# A nanobody against the strand face of an LppA-like lipoprotein

A protein surface made largely of β-strands poses a mixed chemical problem. At this site on an LppA-like lipoprotein from Thermomonosporaceae, nonpolar side chains lie among threonines, arginines and an aspartate. A binder has to cover the nonpolar surface while compensating any polar or charged group that it takes out of water.

The structures and binding effects described here are all computed, and none is measured by experiment.

Target sequence: MKVTRICALVLALGSGCAHGMTLPEAADRLESDSRGVLAEGARRLGAPGARPRIVFNDRHPCGGGRSRRLLRGTVPLRHGPDPRVDLDNATDVTIGLARARGYRLERPPAITRKFRTFTMAREGSIVRMVVQLHGGHHSSMRIDASTVCLPGA

Starting nanobody: EVQLVESGGGLVQPGGSLRLSCAASGVTFDDNTMGWFRQAPGKGREFVATHYSGIIFDRTNYADSVKGRFTISRDNAGNSVYLQMNSLRAEDTAVYYCLFSLMFDPDEDDDDNYWGQGTQVTVSS

In silico complex, binder last:
């Protein structure tokens, strides 16, 4: 299907052109953005030899012939003696990396001594990332990302 | 800190059912994992099931040995987790431990993992 026909097909089904992206396109965006943040995170924050790992990247039904893509990725992080210092830096860096990819902070950081979590969303919330940062001996970044529910496979 | 209270264990005949419950207090984050591990006498702790509750999605995972027989669920507030155990077998006999974790890794026991004191399940042949 060509891009010029997406709206015509949707109109033939009685629906408006709600997003302008197909599920495969949104999933590619989700994966590219998630891999990019993890890879740059590994370079700037990672433990020695750290490599991103994708835990899952699969389709989840939403009902009504719609589906969404779910992804979890992780990267081990370096740590020092004070997890709060490490996590404050990792939070600032990771927000910046997501912002460079068109995300904005949707849910501000929730904070403990060894944990940070925040949510980044891209224009129209087509892709949403929950970033979780764990400090201490098992320091890591985890990204849980999802597309919106979209028609198709 | 997070505290966990398990209940629902007991003695049951093979083929029977039990429902375990675990209530968490002191939970401050919506994004977390709760779940169940078990330990039979003379064996190590074994993964049974987890439920990740997240802002944008939830996800369950099961050990192969329990798929189709056990179902994990959480209440609407996310402070309690349940394990419905059907078609119980002698090899399911163990102490079942509730888990709470912000960043659960099944291959690591982290100091941010919280464990209950356990509830005994005995399947009498």
């Amino acid at each position: 299907m060509k891009v010029t026909r997406i709206c015509a097909l949707v109109l033939a089904l009685g629906s408006g052109c709600a997003h302008g992206m197909t599920l495969p396109e949104a999933a590619d965006r989700l994966e590219s953005d998630s891999r990019g943040v993890l890879a740059e995170g590994a370079r700037r924050l990672g433990a020695p030899g750290a490599r991103p790992r994708i835990v899952f990247n699969d389709r989840h039904p939403c009902g009504g012939g719609r589906s969404r893509r779910l992804l979890r990725g992780t990267v081990p992080l370096r740590h020092g003696p004070d997890p709060r210092v490490d996590l404050d830096n990792a939070t600032d860096v990771t927000i910046g990396l997501a912002r460079a990819r068109g995300y904005r902070l949707e849910r501000p950081p929730a904070i403990t001594r060894k944990f940070r979590t925040f949510t980044m969303a891209r224009e129209g919330s087509i892709v949403r990332m929950v970033v979780q940062l764990h400090g201490g001996h098992h320091s890591s970044m985890r990204i849980d990302a999802s597309t919106v529910c979209l028609p198709g496979a | 800190e997070v505290q966990l209270v398990e209940s629902g264990g007991g003695l049951v005949q093979p083929g029977g059912s039990l429902r375990l419950s675990c209530a968490a207090s002191g939970v401050t984050f919506d994004d977390n994992t709760m779940g169940w591990f078990r330990q039979a006498p003379g064996k190590g702790r074994e993964f049974v099931a987890t439920h990740y509750s997240g802002i944008i999605f939830d996800r369950t995972n099961y050990a192969d040995s329990v798929k189709g027989r056990f179902t994990i669920s959480r209440d609407n507030a996310g402070n309690s987790v349940y394990l419905q155990m059907n078609s119980l077998r002698a090899e399911d006999t163990a102490v079942y431990y509730c888990l709470f974790s912000l960043m659960f890794d099944p291959d690591e026991d982290d100091d941010d993992n919280y464990w209950g004191q356990g509830t005994q399940v005995t399947v009498s042949s």

Residues are numbered sequentially along each chain, not by an antibody scheme. Each mutant is made from the best design so far, called the parent, and is compared with it.

## CDR1 and the target's arginines

Consider F29Y+D31Y. Relative to the parent, here the starting nanobody, predicted affinity is lowered. In the parent's first binding loop, CDR1, F29 rests against target A110, T112, F115 and T117, while binder D31 forms a salt bridge with target R107. One edit adds a hydroxyl to a packed ring, and the other removes a charge that complements an arginine. Either could be costly, but the mutant cannot be placed reliably on the target, so its contacts are unknown. Neither edit is kept.

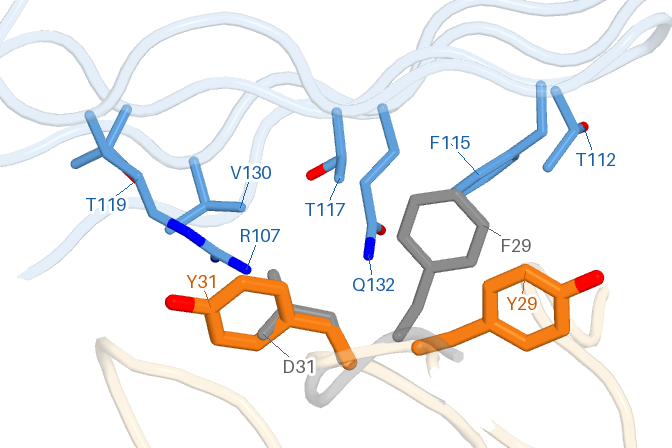
F29Y+D31Y is laid onto the parent's pose, with old side chains gray, new ones orange and target residues, including R107, T112, F115 and T117, blue. Here and below, any dashes link polar atoms that lie close in one sampled model; the description keeps to bonds found in a majority of the models.

The binder is next altered by Y52H+F104D, and its predicted grip on the target tightens. In CDR2, Y52 hydrogen-bonds to target D144, whereas H52 finds no lasting partner. In CDR3, F104 only grazes target R142, whereas D104 forms salt bridges with target R72 and R142. A carboxylate between positive side chains is the likelier source of the gain, though the edits are not tested separately.

The pose also shifts. Binder F29 leaves target T112 and F115 for R107, which binder I55 no longer touches. Binder I56 reaches target L70, and binder D111 pairs with target R113. This mutant becomes the parent.

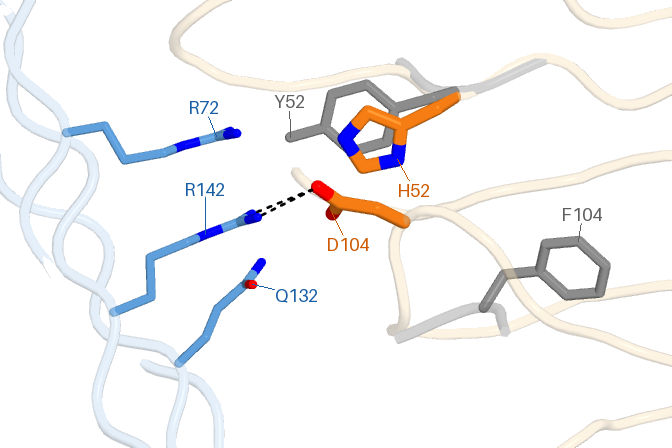
Y52H+F104D is shown near target R72, Q132 and R142, with the old binder laid onto the new pose.

## CDR2 along the target's strands

Carrying F29I+I55W, the binder is impaired in predicted binding relative to the parent. Binder F29 now lies against target R107, P109 and A110. Binder I55 fits against target V130, D144 and S146 and makes a backbone hydrogen bond to R68. Such bonds need a close approach, which a bulky tryptophan might obstruct, although losing the ring at position 29 could also matter. No dependable pose emerges to settle the question, and the parent stays.

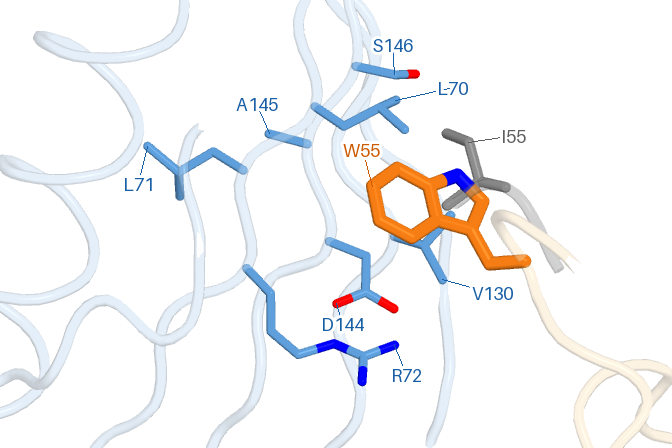
I55W is shown among target residues including L70, V130, D144 and S146.

With I56G+D104S, the computed affinity falls steeply. In the parent, I56 nestles against target F56, L70 and D144, and its backbone also hydrogen-bonds to target R68. Glycine removes that side chain and makes the loop more flexible, while serine at binder position 104 takes away the charge that pairs with target R72 and R142. The mutant's placement is uncertain, but it plausibly weakens separate anchors at once. It is set aside.

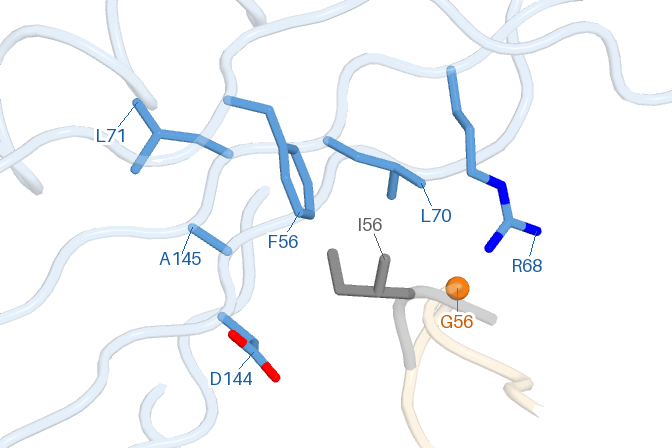
I56G is shown beside target F56, R68, L70 and D144.

Modelled binding strength for I56L+L102Q seems far lower than for the parent. Leucine is as nonpolar as isoleucine but branches farther from the backbone, so it may fit target F56 and L70 differently. In CDR3, L102 leans on target F115, and glutamine would offer that ring a polar amide in place of hydrocarbon. Without a trustworthy pose, poor shape and poor chemistry cannot be told apart, and even the conservative edit cannot be assumed harmless. Both edits are dropped.

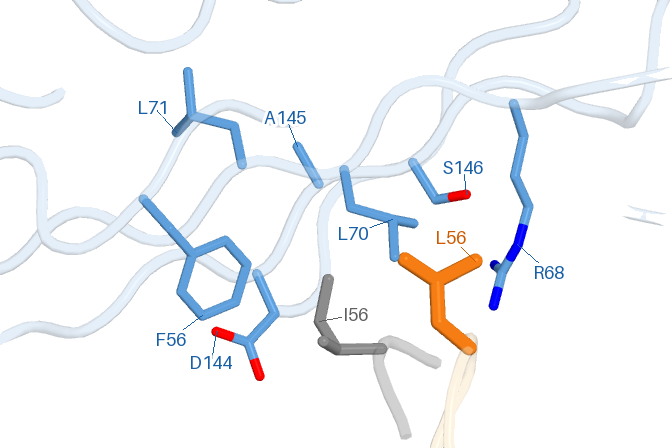
I56L is laid onto the parent's pose near target F56, R68, L70 and D144.

## The surface around target T112 and F115

With D30Y+D112Y, predicted binding goes down. Binder D30 makes only glancing contact with target R128. Binder D112 is more engaged: it sits against target T112 and hydrogen-bonds both to that residue and to the backbone of target K114. A long aromatic side chain is unlikely to reproduce the geometry of a short carboxylate, which makes D112Y the stronger suspect. The mutant's own contacts are unresolved, and the parent is retained.

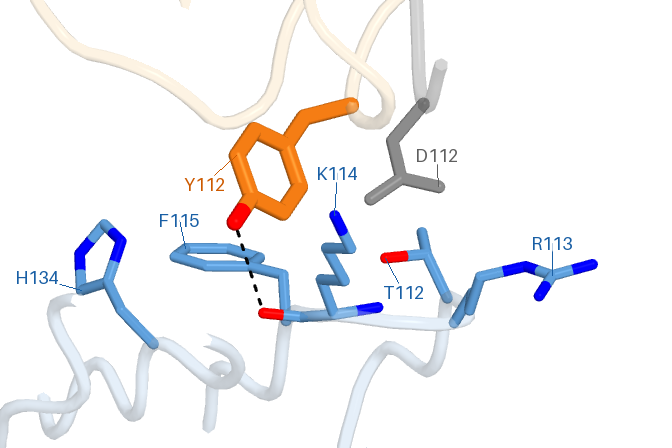
D112Y is shown with target T112, R113, K114, F115 and H134.

Consider F29L+L102F. Relative to the parent, predicted affinity is greatly raised. Binder L29 gives up the packing of F29 and only brushes target R107. Meanwhile, where binder L102 reaches target F115 alone, F102 spreads across A110, T112, F115 and T117. This is the patch that binder F29 covers in the starting design, now served by a ring from another loop. A broad, flat side chain probably suits its methyl groups and aromatic surface.

Elsewhere, binder D30 gains a salt bridge with target R107 and a hydrogen bond to T119, and binder Y114 settles against target T112, though binder F57 loses contact with target F56. The smaller residue at position 29 may make room for these adjustments, so the credit belongs to the pair. Both edits pass into the new parent.

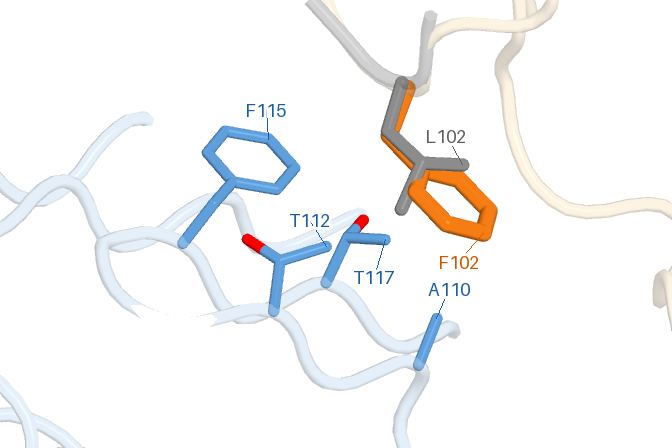
L102F is shown against target A110, T112, F115 and T117.

## Charged and aromatic contacts of CDR3 and CDR1

The binder is altered by D104S+D111E, and its modelled grip loosens sharply. Binder D111 only skims target R113 and K114 in this parent, while the longer E111 forms a salt bridge with R113 and lies along K114. Binder S104, however, loses the bridges to target R72 and R142, keeping just a faint touch on the latter. Among other changes, binder Y114 leaves target T112. Salt bridges appear not to be interchangeable: a new one on a target loop does not make up for what this mutant loses. The parent stands.

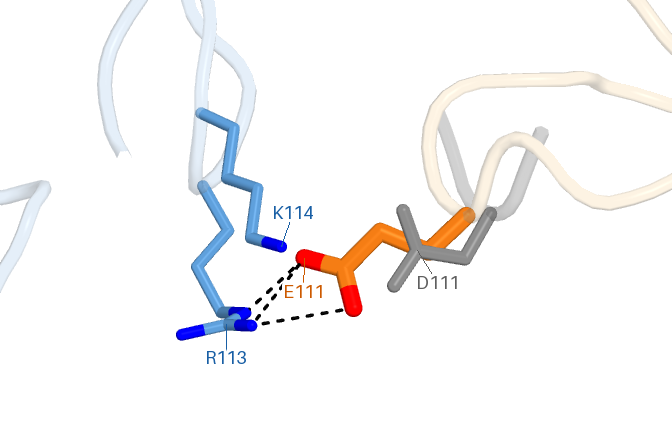
D111E is shown next to target R113 and K114.

Carrying L29D+Y114H, the binder is severely impaired in predicted binding. An aspartate near target R107 might seem a natural partner, but binder D29 makes only marginal contact with target R107 and T117 and forms no salt bridge. Binder H114 fails to keep the tyrosine's hold on target T112. Hydrogen bonds also disappear between binder D30 and target T119, and between binder D112 and the backbone of target R113. These losses probably add up, and neither edit is carried forward.

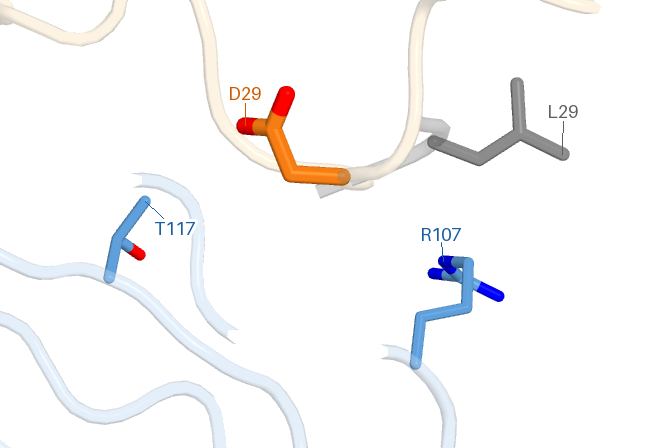
L29D is shown near target R107 and T117.

With F102E+M103F, the expected affinity falls a long way. Binder E102 scarcely meets target F115 and H134, abandoning the broad packing of F102. Next door, binder M103 rests on target F115, while its replacement F103 rests on H134. The pose shifts, bringing binder L29 onto target T112 and F115 and pairing binder D31 with target R142, but breaking the backbone bond from binder I55 to target R68. A reasonable inference is that a charge suits this patch poorly and that the disturbance spreads as far as CDR2, though M103F may contribute. The parent is unchanged.

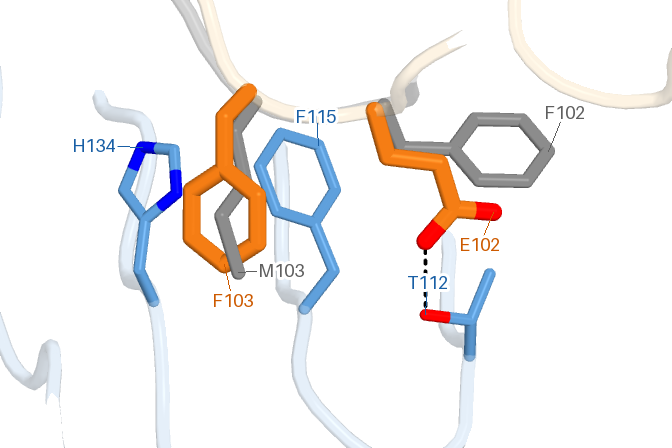
F102E+M103F is shown with target T112, F115 and H134, with the old binder laid onto the new pose.

Computed binding strength for L29Y+Y114R seems much lower than for the parent. Unlike the lightly engaged L29, binder Y29 lies against target R107, A110, T117 and F118 and hydrogen-bonds to T119, and CDR2 gains packing too. Against that, binder D30 loses its own bond to target T119, and binder R114 holds no stable contact where Y114 meets target T112. The contacts do not readily explain so large a drop. Losing Y114 is a candidate, as is adding positive charge near a basic stretch of the target. The edits are discarded.

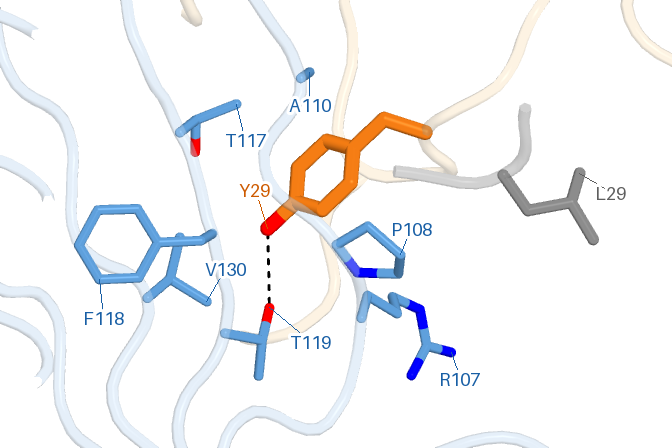
L29Y is shown among target R107, A110, T117, F118 and T119, with the old binder laid onto the new pose.

## Binder D30 and the nonpolar patches

With D30E+I56S, predicted binding goes down heavily. Glutamate keeps the charge of binder D30 but adds a methylene, which could misalign it with target R107 and T119. Serine replaces binder I56 with a small polar group that would cover little of target F56 and L70. No convincing pose is found, but the result agrees with the earlier mutants in suggesting that this spot prefers isoleucine. The parent is kept.

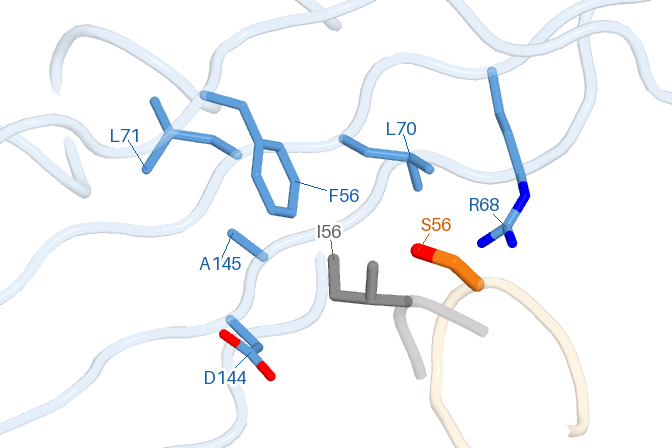
I56S is laid onto the parent's pose beside target F56, R68, L70 and D144.

Consider D30E+F102G. Relative to the parent, predicted affinity is greatly lowered. Glycine leaves nothing at binder position 102 to cover target A110, T112, F115 and T117, and the mutant has no well-defined placement. The missing ring is an obvious explanation. However, D30E appears in both this mutant and the previous one, so disturbed contacts with target R107 and T119 could contribute to both results. Neither edit is adopted.

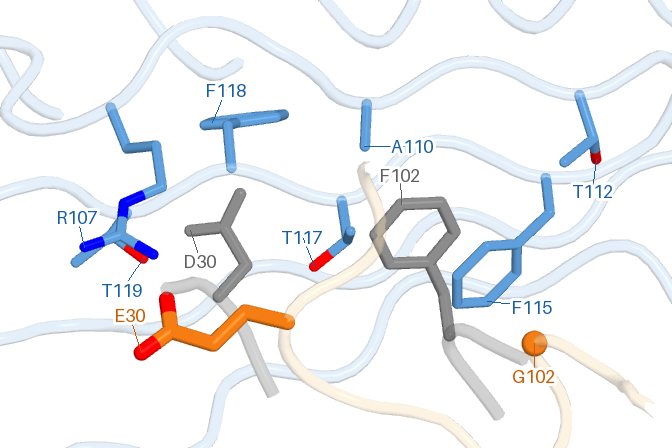
D30E+F102G is shown with target residues including R107, A110, T112, F115, T117 and T119.

## The region around target R142 and D144

The binder is altered by D104Y+D111N, and its computed grip becomes far looser. Each edit removes a negative charge facing basic target residues: R72 and R142 for binder D104, and R113 and K114 for binder D111. Since D104 forms salt bridges while D111 hardly makes contact, D104Y is probably the greater loss. The mutant's position is too uncertain to confirm this, and the parent remains.

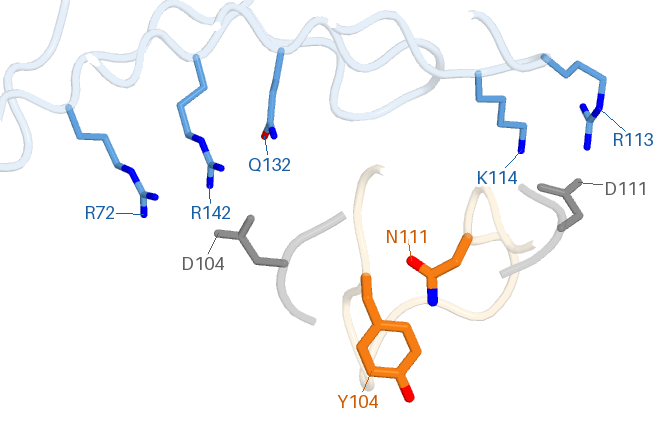
D104Y+D111N is laid onto the parent's pose near target R72, R113, K114 and R142.

Carrying D31A+D104Y, the binder is strongly impaired in predicted binding. Binder D31 touches target V130 but sits close to the like charge of target D144, so alanine might relieve some repulsion. Any such benefit is hidden in a mutant that also removes the carboxylate facing target R72 and R142. No reliable pose is obtained, and the effect of D31A alone is unknown. This pair is not kept.

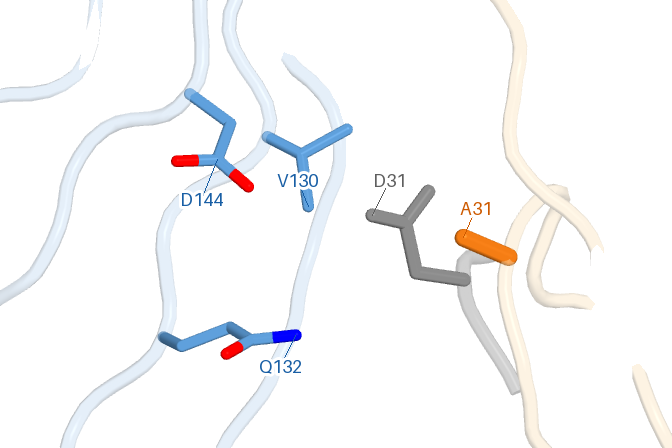
D31A is laid onto the parent's pose beside target V130, Q132 and D144.

## The whole interface

The best design overall carries F29L+Y52H+L102F+F104D. It is predicted to bind far better than the starting nanobody, and its interface is modelled with moderate confidence.

Final nanobody: EVQLVESGGGLVQPGGSLRLSCAASGVTLDDNTMGWFRQAPGKGREFVATHHSGIIFDRTNYADSVKGRFTISRDNAGNSVYLQMNSLRAEDTAVYYCLFSFMDDPDEDDDDNYWGQGTQVTVSS

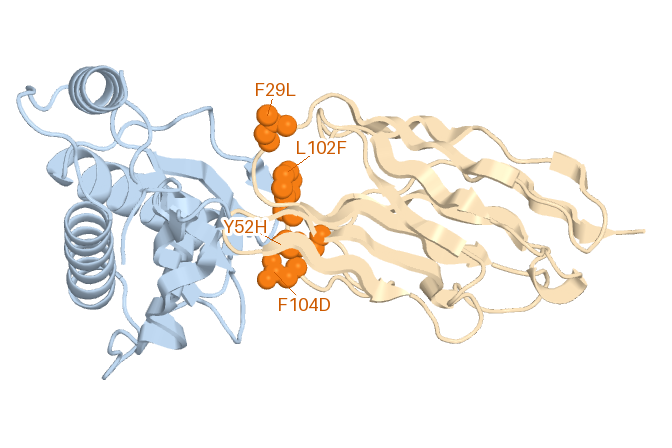
The final complex is shown with the target pale blue, the binder pale orange and the side chains that differ from the start as orange spheres.

Because the edits come in pairs, each preference at a single position is an inference. The predictions favor an aromatic ring at binder position 102 to cover target A110, T112, F115 and T117, and an aspartate at binder position 104 to pair with target R72 and R142. In CDR2 they favor isoleucines at 55 and 56, which pack around target V130 and L70 respectively while their backbone bonds to target R68.

Around this core, the predictions favor short acidic side chains on the binder, with D30 facing target R107 and T119, and D112 facing target T112 and the adjoining loop backbone. They also favor keeping binder Y114 against target T112 and, once F102 is present, leucine at binder position 29.

They disfavor removing the charge at binder position 104, putting a polar residue or glycine at 102, reshaping the CDR2 isoleucines, and replacing Y114 with histidine or arginine. Extra contacts elsewhere do not rescue predicted binding in the mutants that give up these interactions.